# Antibody Fv designs against an Mrr-like N-terminal domain protein

The target was the restriction system protein Mrr-like N-terminal domain-containing protein from Micrococcaceae.

Target sequence: MTNAPDIAQWILDAIHKEKNVYQEAIVPRIAETFGDEWVYTNENGHPAINRDVLKSLRKLRDASVVWNREERCWSVVDAS

Starting Fv, numbered sequentially along each chain: VH: QVQLVQSGAEVKKTGSSVKVSCKASGYDFDLNVIHWVRQAPGQALEWMGHFNLVFNETKYNDKFKGRVTLTVDRSMSTAYMELSSLRSEDTAMYYCKTWYEYNKYWGQGTMVTVSS VL: DIVMTQSPDSLAVSLGERATINCKSSQSLRSKNNRTNGLTWYQQKPGQPPKLLIYWASIRASGVPDRFSGSGSGTDFTLTISSLQAEDVAVYYCQNNLRKPYTFGQGTKVEIK

No experimental measurements were used, and all structures and binding effects are computational predictions.

## CDR-H3 and CDR-H2

The first design carried H:E101W (H: and L: mark the binder's heavy and light chains, and target residues have no prefix). The CDR-H3 glutamate had only grazed A25 and R29. The edit was predicted to be affinity-reducing, so the starting Fv remained the baseline, the best design so far. Although tryptophan lay against N20, V21, Y22 and A25, its bulk may have been awkward for the loop.

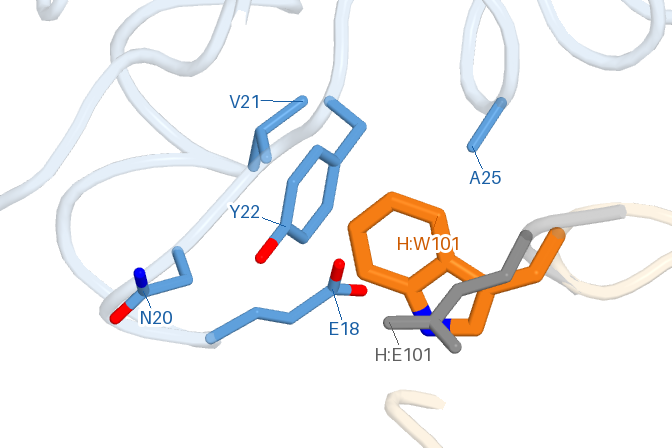
H:E101W near E18, N20, V21, Y22 and A25, with the old side chain in gray, the new one in orange and target residues in blue. Only one of the repeated predictions is pictured each time, with dashes for its possible hydrogen bonds; the text goes by what most predictions agree on, which may be fewer bonds.

H:Y100I replaced the neighbouring tyrosine, which rested against E18 and R29. As far as predicted binding went, it was detrimental and was dropped. Isoleucine made no lasting contact, and the salt bridge between H:D28 and K17 also disappeared. The shorter, branched side chain probably lacked the ring's reach.

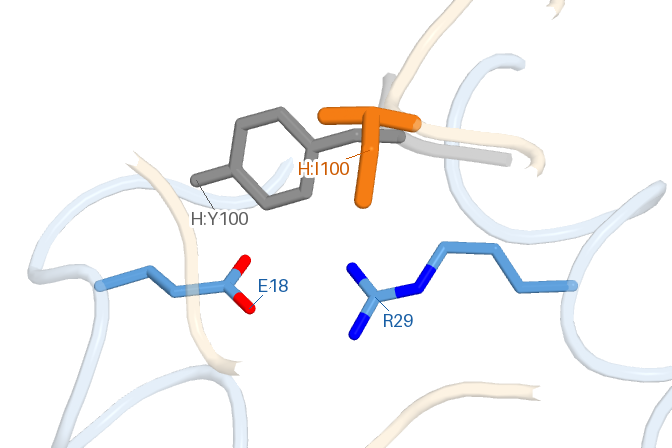
H:Y100I with target residues E18 and R29.

In CDR-H2, H:N52T altered an asparagine that hydrogen-bonded to the backbone of T33. Predicted affinity was retained, and the baseline stood. Threonine only brushed T33, and the H:D28 salt bridge was among several contacts lost. However, H:V33 reached E32 and L:S31 hydrogen-bonded to D36, perhaps in compensation.

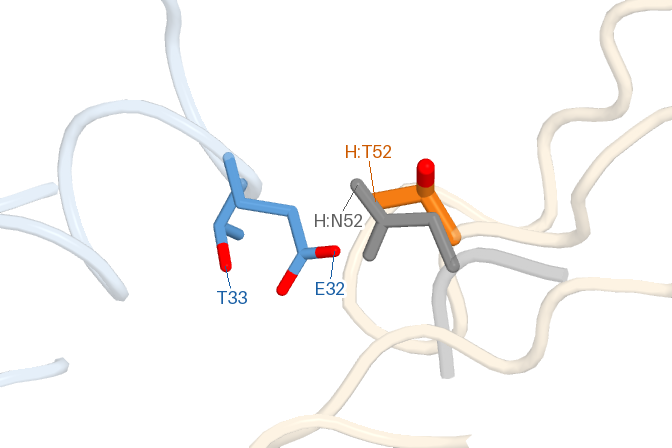
H:N52T beside target residues E32 and T33.

H:E101G removed the CDR-H3 glutamate side chain that skimmed A25 and R29. The prediction classed it as affinity-enhancing, and it became the baseline. Glycine touched the same residues just as lightly, so contacts did not explain the gain. It may have eased the loop's conformation or removed an unhelpful charge near an acidic target.

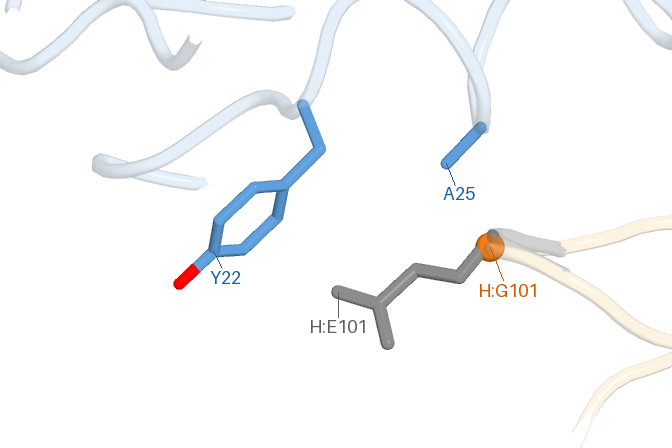
H:E101G near target residues Y22 and A25.

On this new baseline, H:Y102M replaced a CDR-H3 tyrosine lying against Y22, E24 and A25. Modelled affinity was diminished, and the edit was set aside. Methionine kept Y22 and A25 but not E24, and a flexible chain probably covered this patch less well than a flat ring.

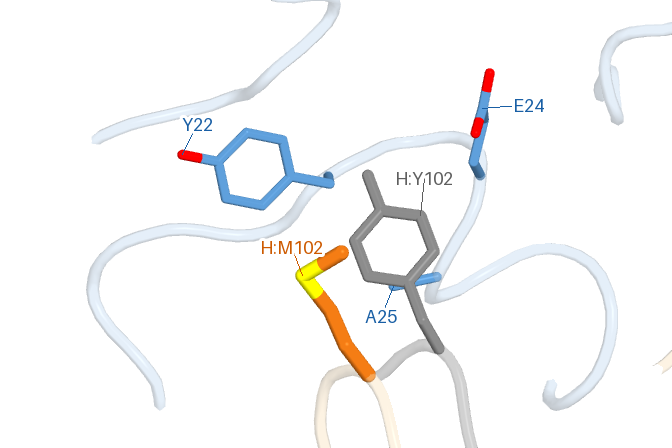
H:Y102M with target residues Y22, E24 and A25.

H:Y100T put a small polar residue in place of the ring contacting E18 and R29. For computed binding the edit was detrimental, and tyrosine stayed. Threonine scarcely reached either partner, suggesting that a hydroxyl on a short side chain could not replace the aromatic surface.

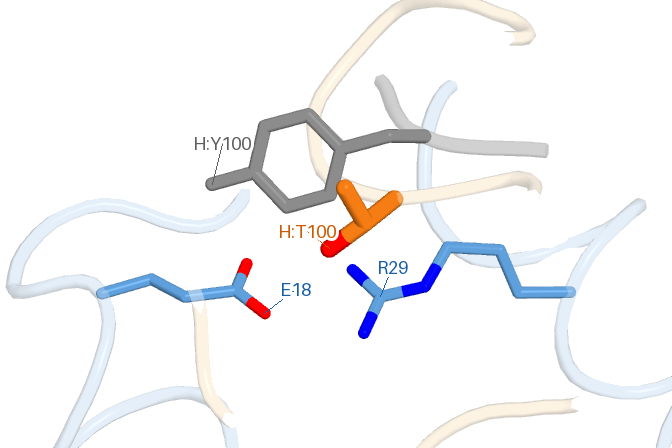
H:Y100T near target residues E18 and R29.

## The light-chain framework and CDR-L3

L:Y55M changed a framework tyrosine that sat against P28. It was predicted to be strongly affinity-reducing and was discarded. Methionine still met P28, and L:W56 gained contact with A31, so the contacts alone did not account for so large a loss. Aromatic rings stack well on proline, an interaction that methionine may have reproduced poorly.

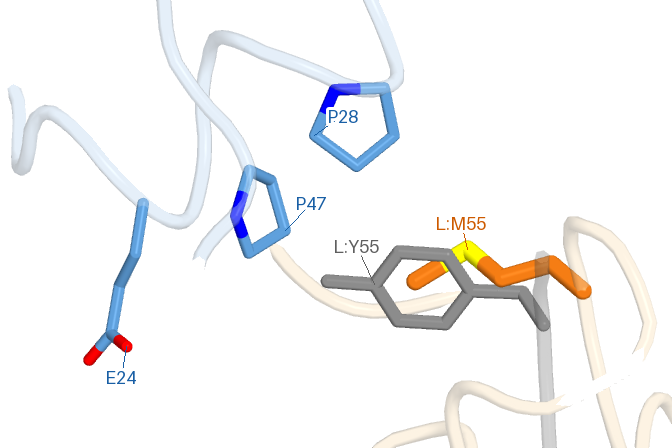
L:Y55M among target residues E24, P28 and P47.

L:L98A shortened a CDR-L3 leucine in marginal contact with D36. In terms of predicted binding it was beneficial, and it joined H:E101G in the baseline. Alanine remained marginal, but L:N33 in CDR-L1 gained a hydrogen bond to the D36 backbone. Removing bulk may have let that neighbouring loop settle against the target.

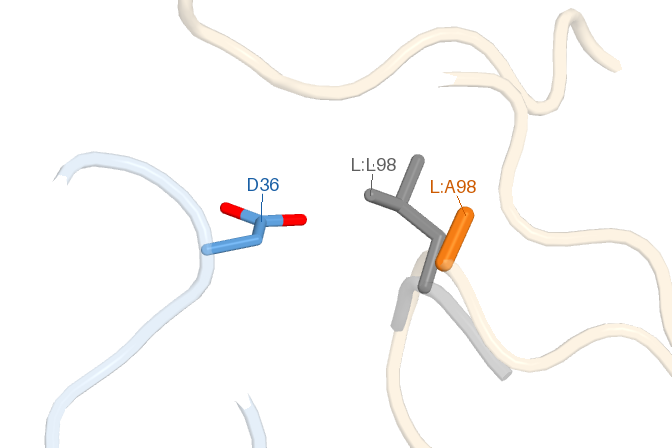
L:L98A beside target residue D36.

## CDR-H1 and CDR-H3

H:D28T replaced the CDR-H1 aspartate that leaned on K17 and formed a salt bridge with it. Computed affinity improved over the baseline, and the edit was carried forward. Threonine contacted both K17 and E18 and hydrogen-bonded to the latter, while H:L31 lost touch with D13. A neutral hydroxyl plausibly suited this pair of opposite charges better than a carboxylate, which would attract one and repel the other.

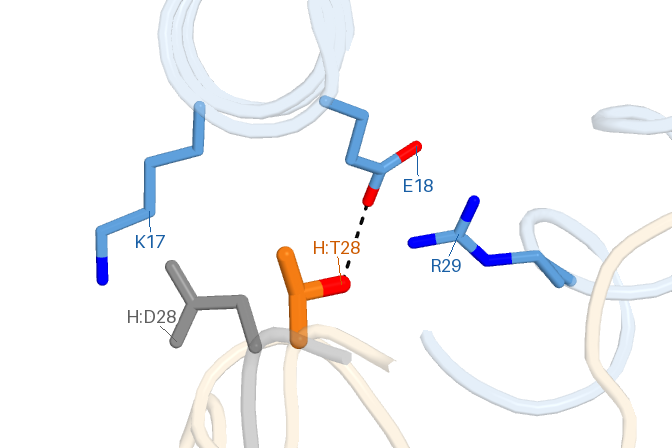
H:D28T with target residues K17, E18 and R29.

H:Y102F removed the hydroxyl from a ring that now rested on Y22 and A25. The edit was predicted to be affinity-neutral and was not adopted. Phenylalanine kept both contacts, which suggested that the ring supplied most of this position's contribution.

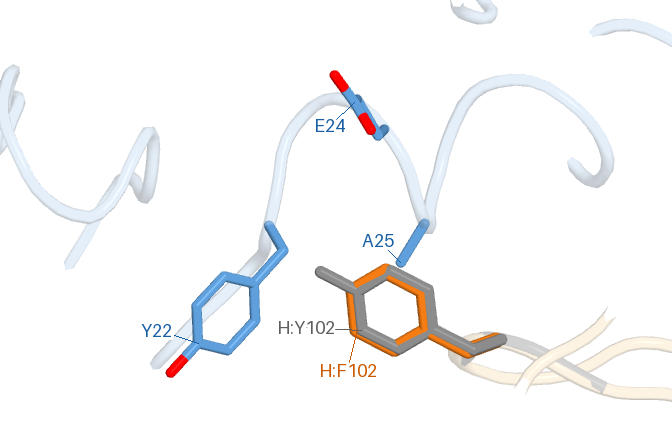
H:Y102F near target residues Y22, E24 and A25.

H:Y100E introduced an acid where tyrosine contacted E18 and R29 and, in this baseline, also hydrogen-bonded to E18. As far as modelled binding went, it was highly detrimental and was rejected. Glutamate lost the ring's contacts and placed its negative charge near E18, whose hydrogen bond with H:T28 also vanished. Repulsion probably compounded the lost packing.

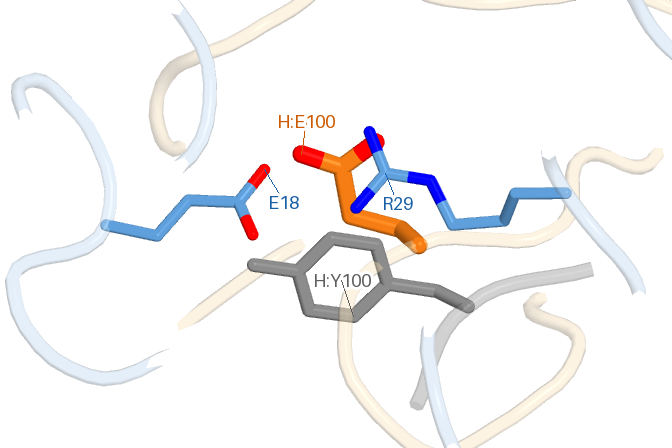
H:Y100E beside target residues E18 and R29.

H:Y100F deleted only the hydroxyl through which the same tyrosine bonded to E18. Expected affinity matched that of the baseline, which was kept. Phenylalanine still lay against E18 and R29, implying that aromatic packing mattered more than the hydrogen bond.

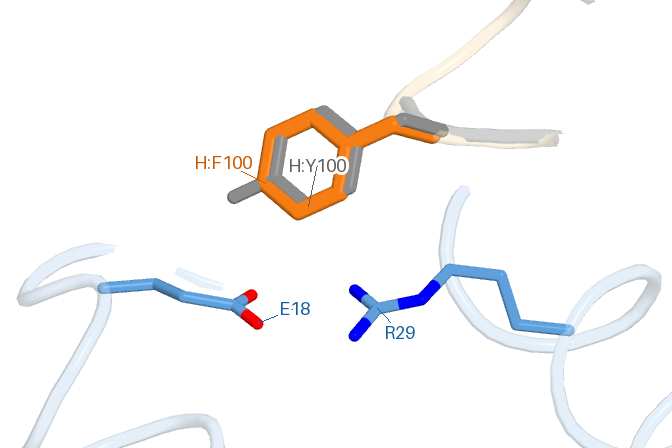
H:Y100F with target residues E18 and R29.

H:Y102I exchanged the ring over Y22 and A25 for a branched aliphatic group. The prediction marked it as affinity-reducing, and it was not kept. Isoleucine reached only A25, while H:W99 parted from R29 and L:T36 from V39. As with methionine, hydrophobicity alone appeared insufficient here.

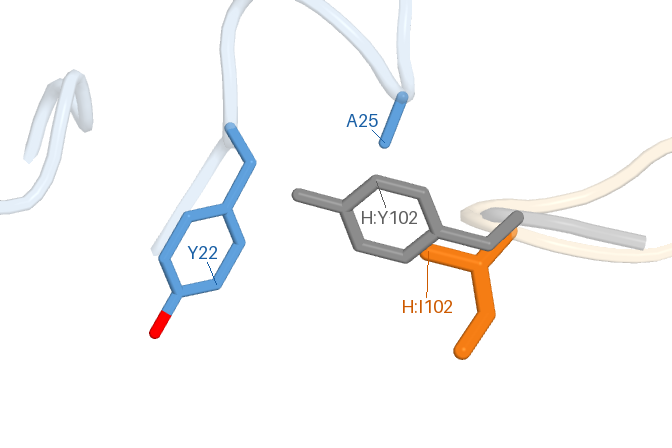
H:Y102I beside target residues Y22 and A25.

H:N32D placed a negative charge at a CDR-H1 position that hydrogen-bonded to R29. Its effect on predicted binding was detrimental, so asparagine remained. Aspartate formed no salt bridge with the arginine, nor any persistent contact, and H:Y100 lost its hydrogen bond to E18. Nearby acidic target residues may have made the site unfavourable for a carboxylate.

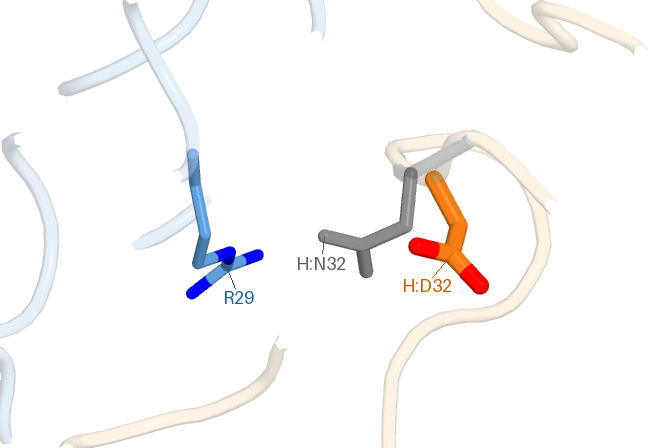
H:N32D near target residue R29.

## Contacts across CDR-H2, CDR-L1 and CDR-H3

H:F55L replaced a CDR-H2 phenylalanine lying against T33 and F34. Modelled affinity was retained, and the baseline did not change. Leucine kept only F34, which H:V54 now also touched. Hydrophobic contact shared between these neighbours was apparently sufficient without a ring.

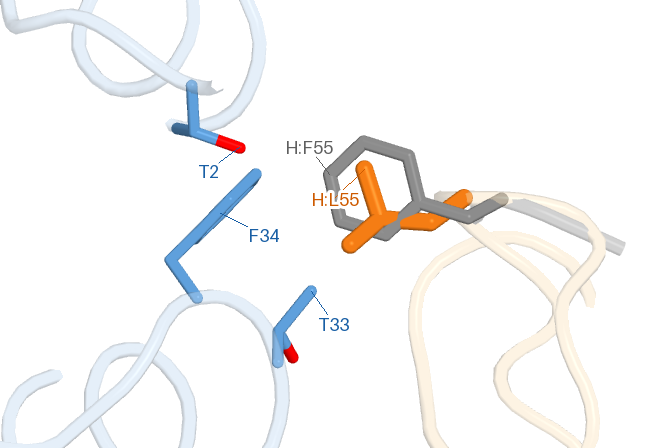
H:F55L with target residues T2, T33 and F34.

L:R35E reversed the charge of a CDR-L1 arginine that rested on Y40 and shared a backbone-to-backbone hydrogen bond with T41. The edit was computed to be affinity-neutral and was left out. Glutamate kept the Y40 contact, although the T41 bond, the bond from L:N33 to D36 and the contact of L:T36 with V39 were lost. The sign of the charge seemed to matter little here.

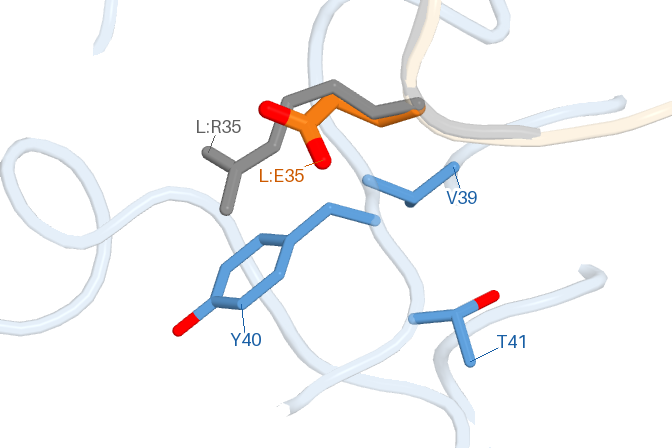
L:R35E beside target residues V39, Y40 and T41.

H:Y100R substituted a cation for the tyrosine that spanned E18 and R29. As far as predicted binding went, it was severely detrimental and was discarded. Arginine formed a salt bridge with E18 but lost R29, while H:H35 and L:N33 lost contacts with E32 and E37, respectively. Since glutamate had also fared badly, a charge of either sign probably conflicted with one of this position's oppositely charged partners.

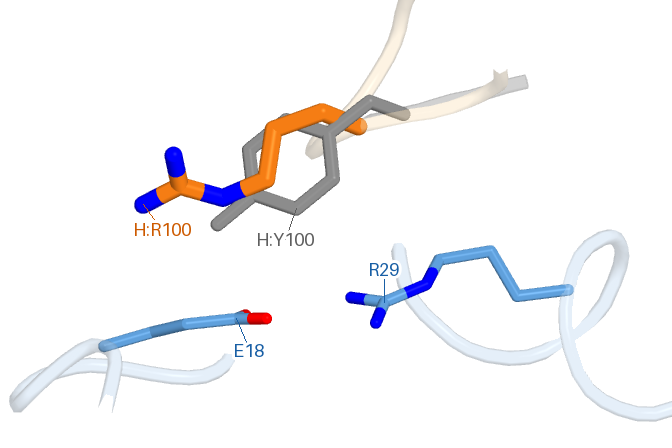
H:Y100R near target residues E18 and R29.

H:F55Y added a hydroxyl to the ring contacting T33 and F34. Predicted affinity stayed level with the baseline, and phenylalanine was kept. Tyrosine held on to F34, which H:V54 again touched, and traded its T33 contact for a hydrogen bond to T2. A bond to a presumably mobile terminus may have been worth little.

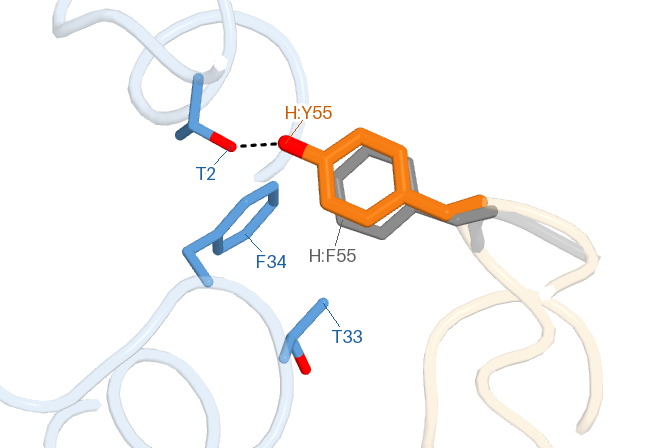
H:F55Y among target residues T2, T33 and F34.

## The interface as a whole

The best design was H:D28T/H:E101G/L:L98A. It was predicted to bind far better than the starting Fv, and its interface was modelled with confidence.

Final sequence: VH: QVQLVQSGAEVKKTGSSVKVSCKASGYTFDLNVIHWVRQAPGQALEWMGHFNLVFNETKYNDKFKGRVTLTVDRSMSTAYMELSSLRSEDTAMYYCKTWYGYNKYWGQGTMVTVSS VL: DIVMTQSPDSLAVSLGERATINCKSSQSLRSKNNRTNGLTWYQQKPGQPPKLLIYWASIRASGVPDRFSGSGSGTDFTLTISSLQAEDVAVYYCQNNARKPYTFGQGTKVEIK

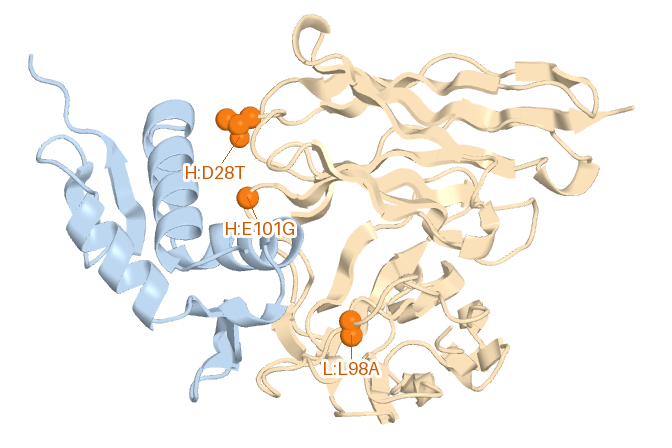
The final complex, with the target in pale blue, the binder in pale orange and the side chains changed by H:D28T/H:E101G/L:L98A as orange spheres.

The predictions favoured aromatic rings at H:100 against E18 and R29, at H:102 against Y22 and A25, and at L:55 against P28. Phenylalanine served as well as tyrosine at the two heavy-chain sites. Around K17, E18 and R29, they favoured the neutral hydrogen-bonding residues H:T28 and H:N32 over aspartate. At the lightly engaged positions H:101 and L:98, glycine and alanine, respectively, were preferred to larger residues.

H:55 accepted leucine or either ring tried against F34, H:52 tolerated threonine, and L:35 tolerated either charge. H:W99 on P28 and R29, and L:W56 on V27, V39 and P47, also contributed modelled contacts but were never varied. The predictions argued against aliphatic or small replacements for the three key rings, against bulk at H:101, and especially against a charge at H:100, even one that formed a salt bridge.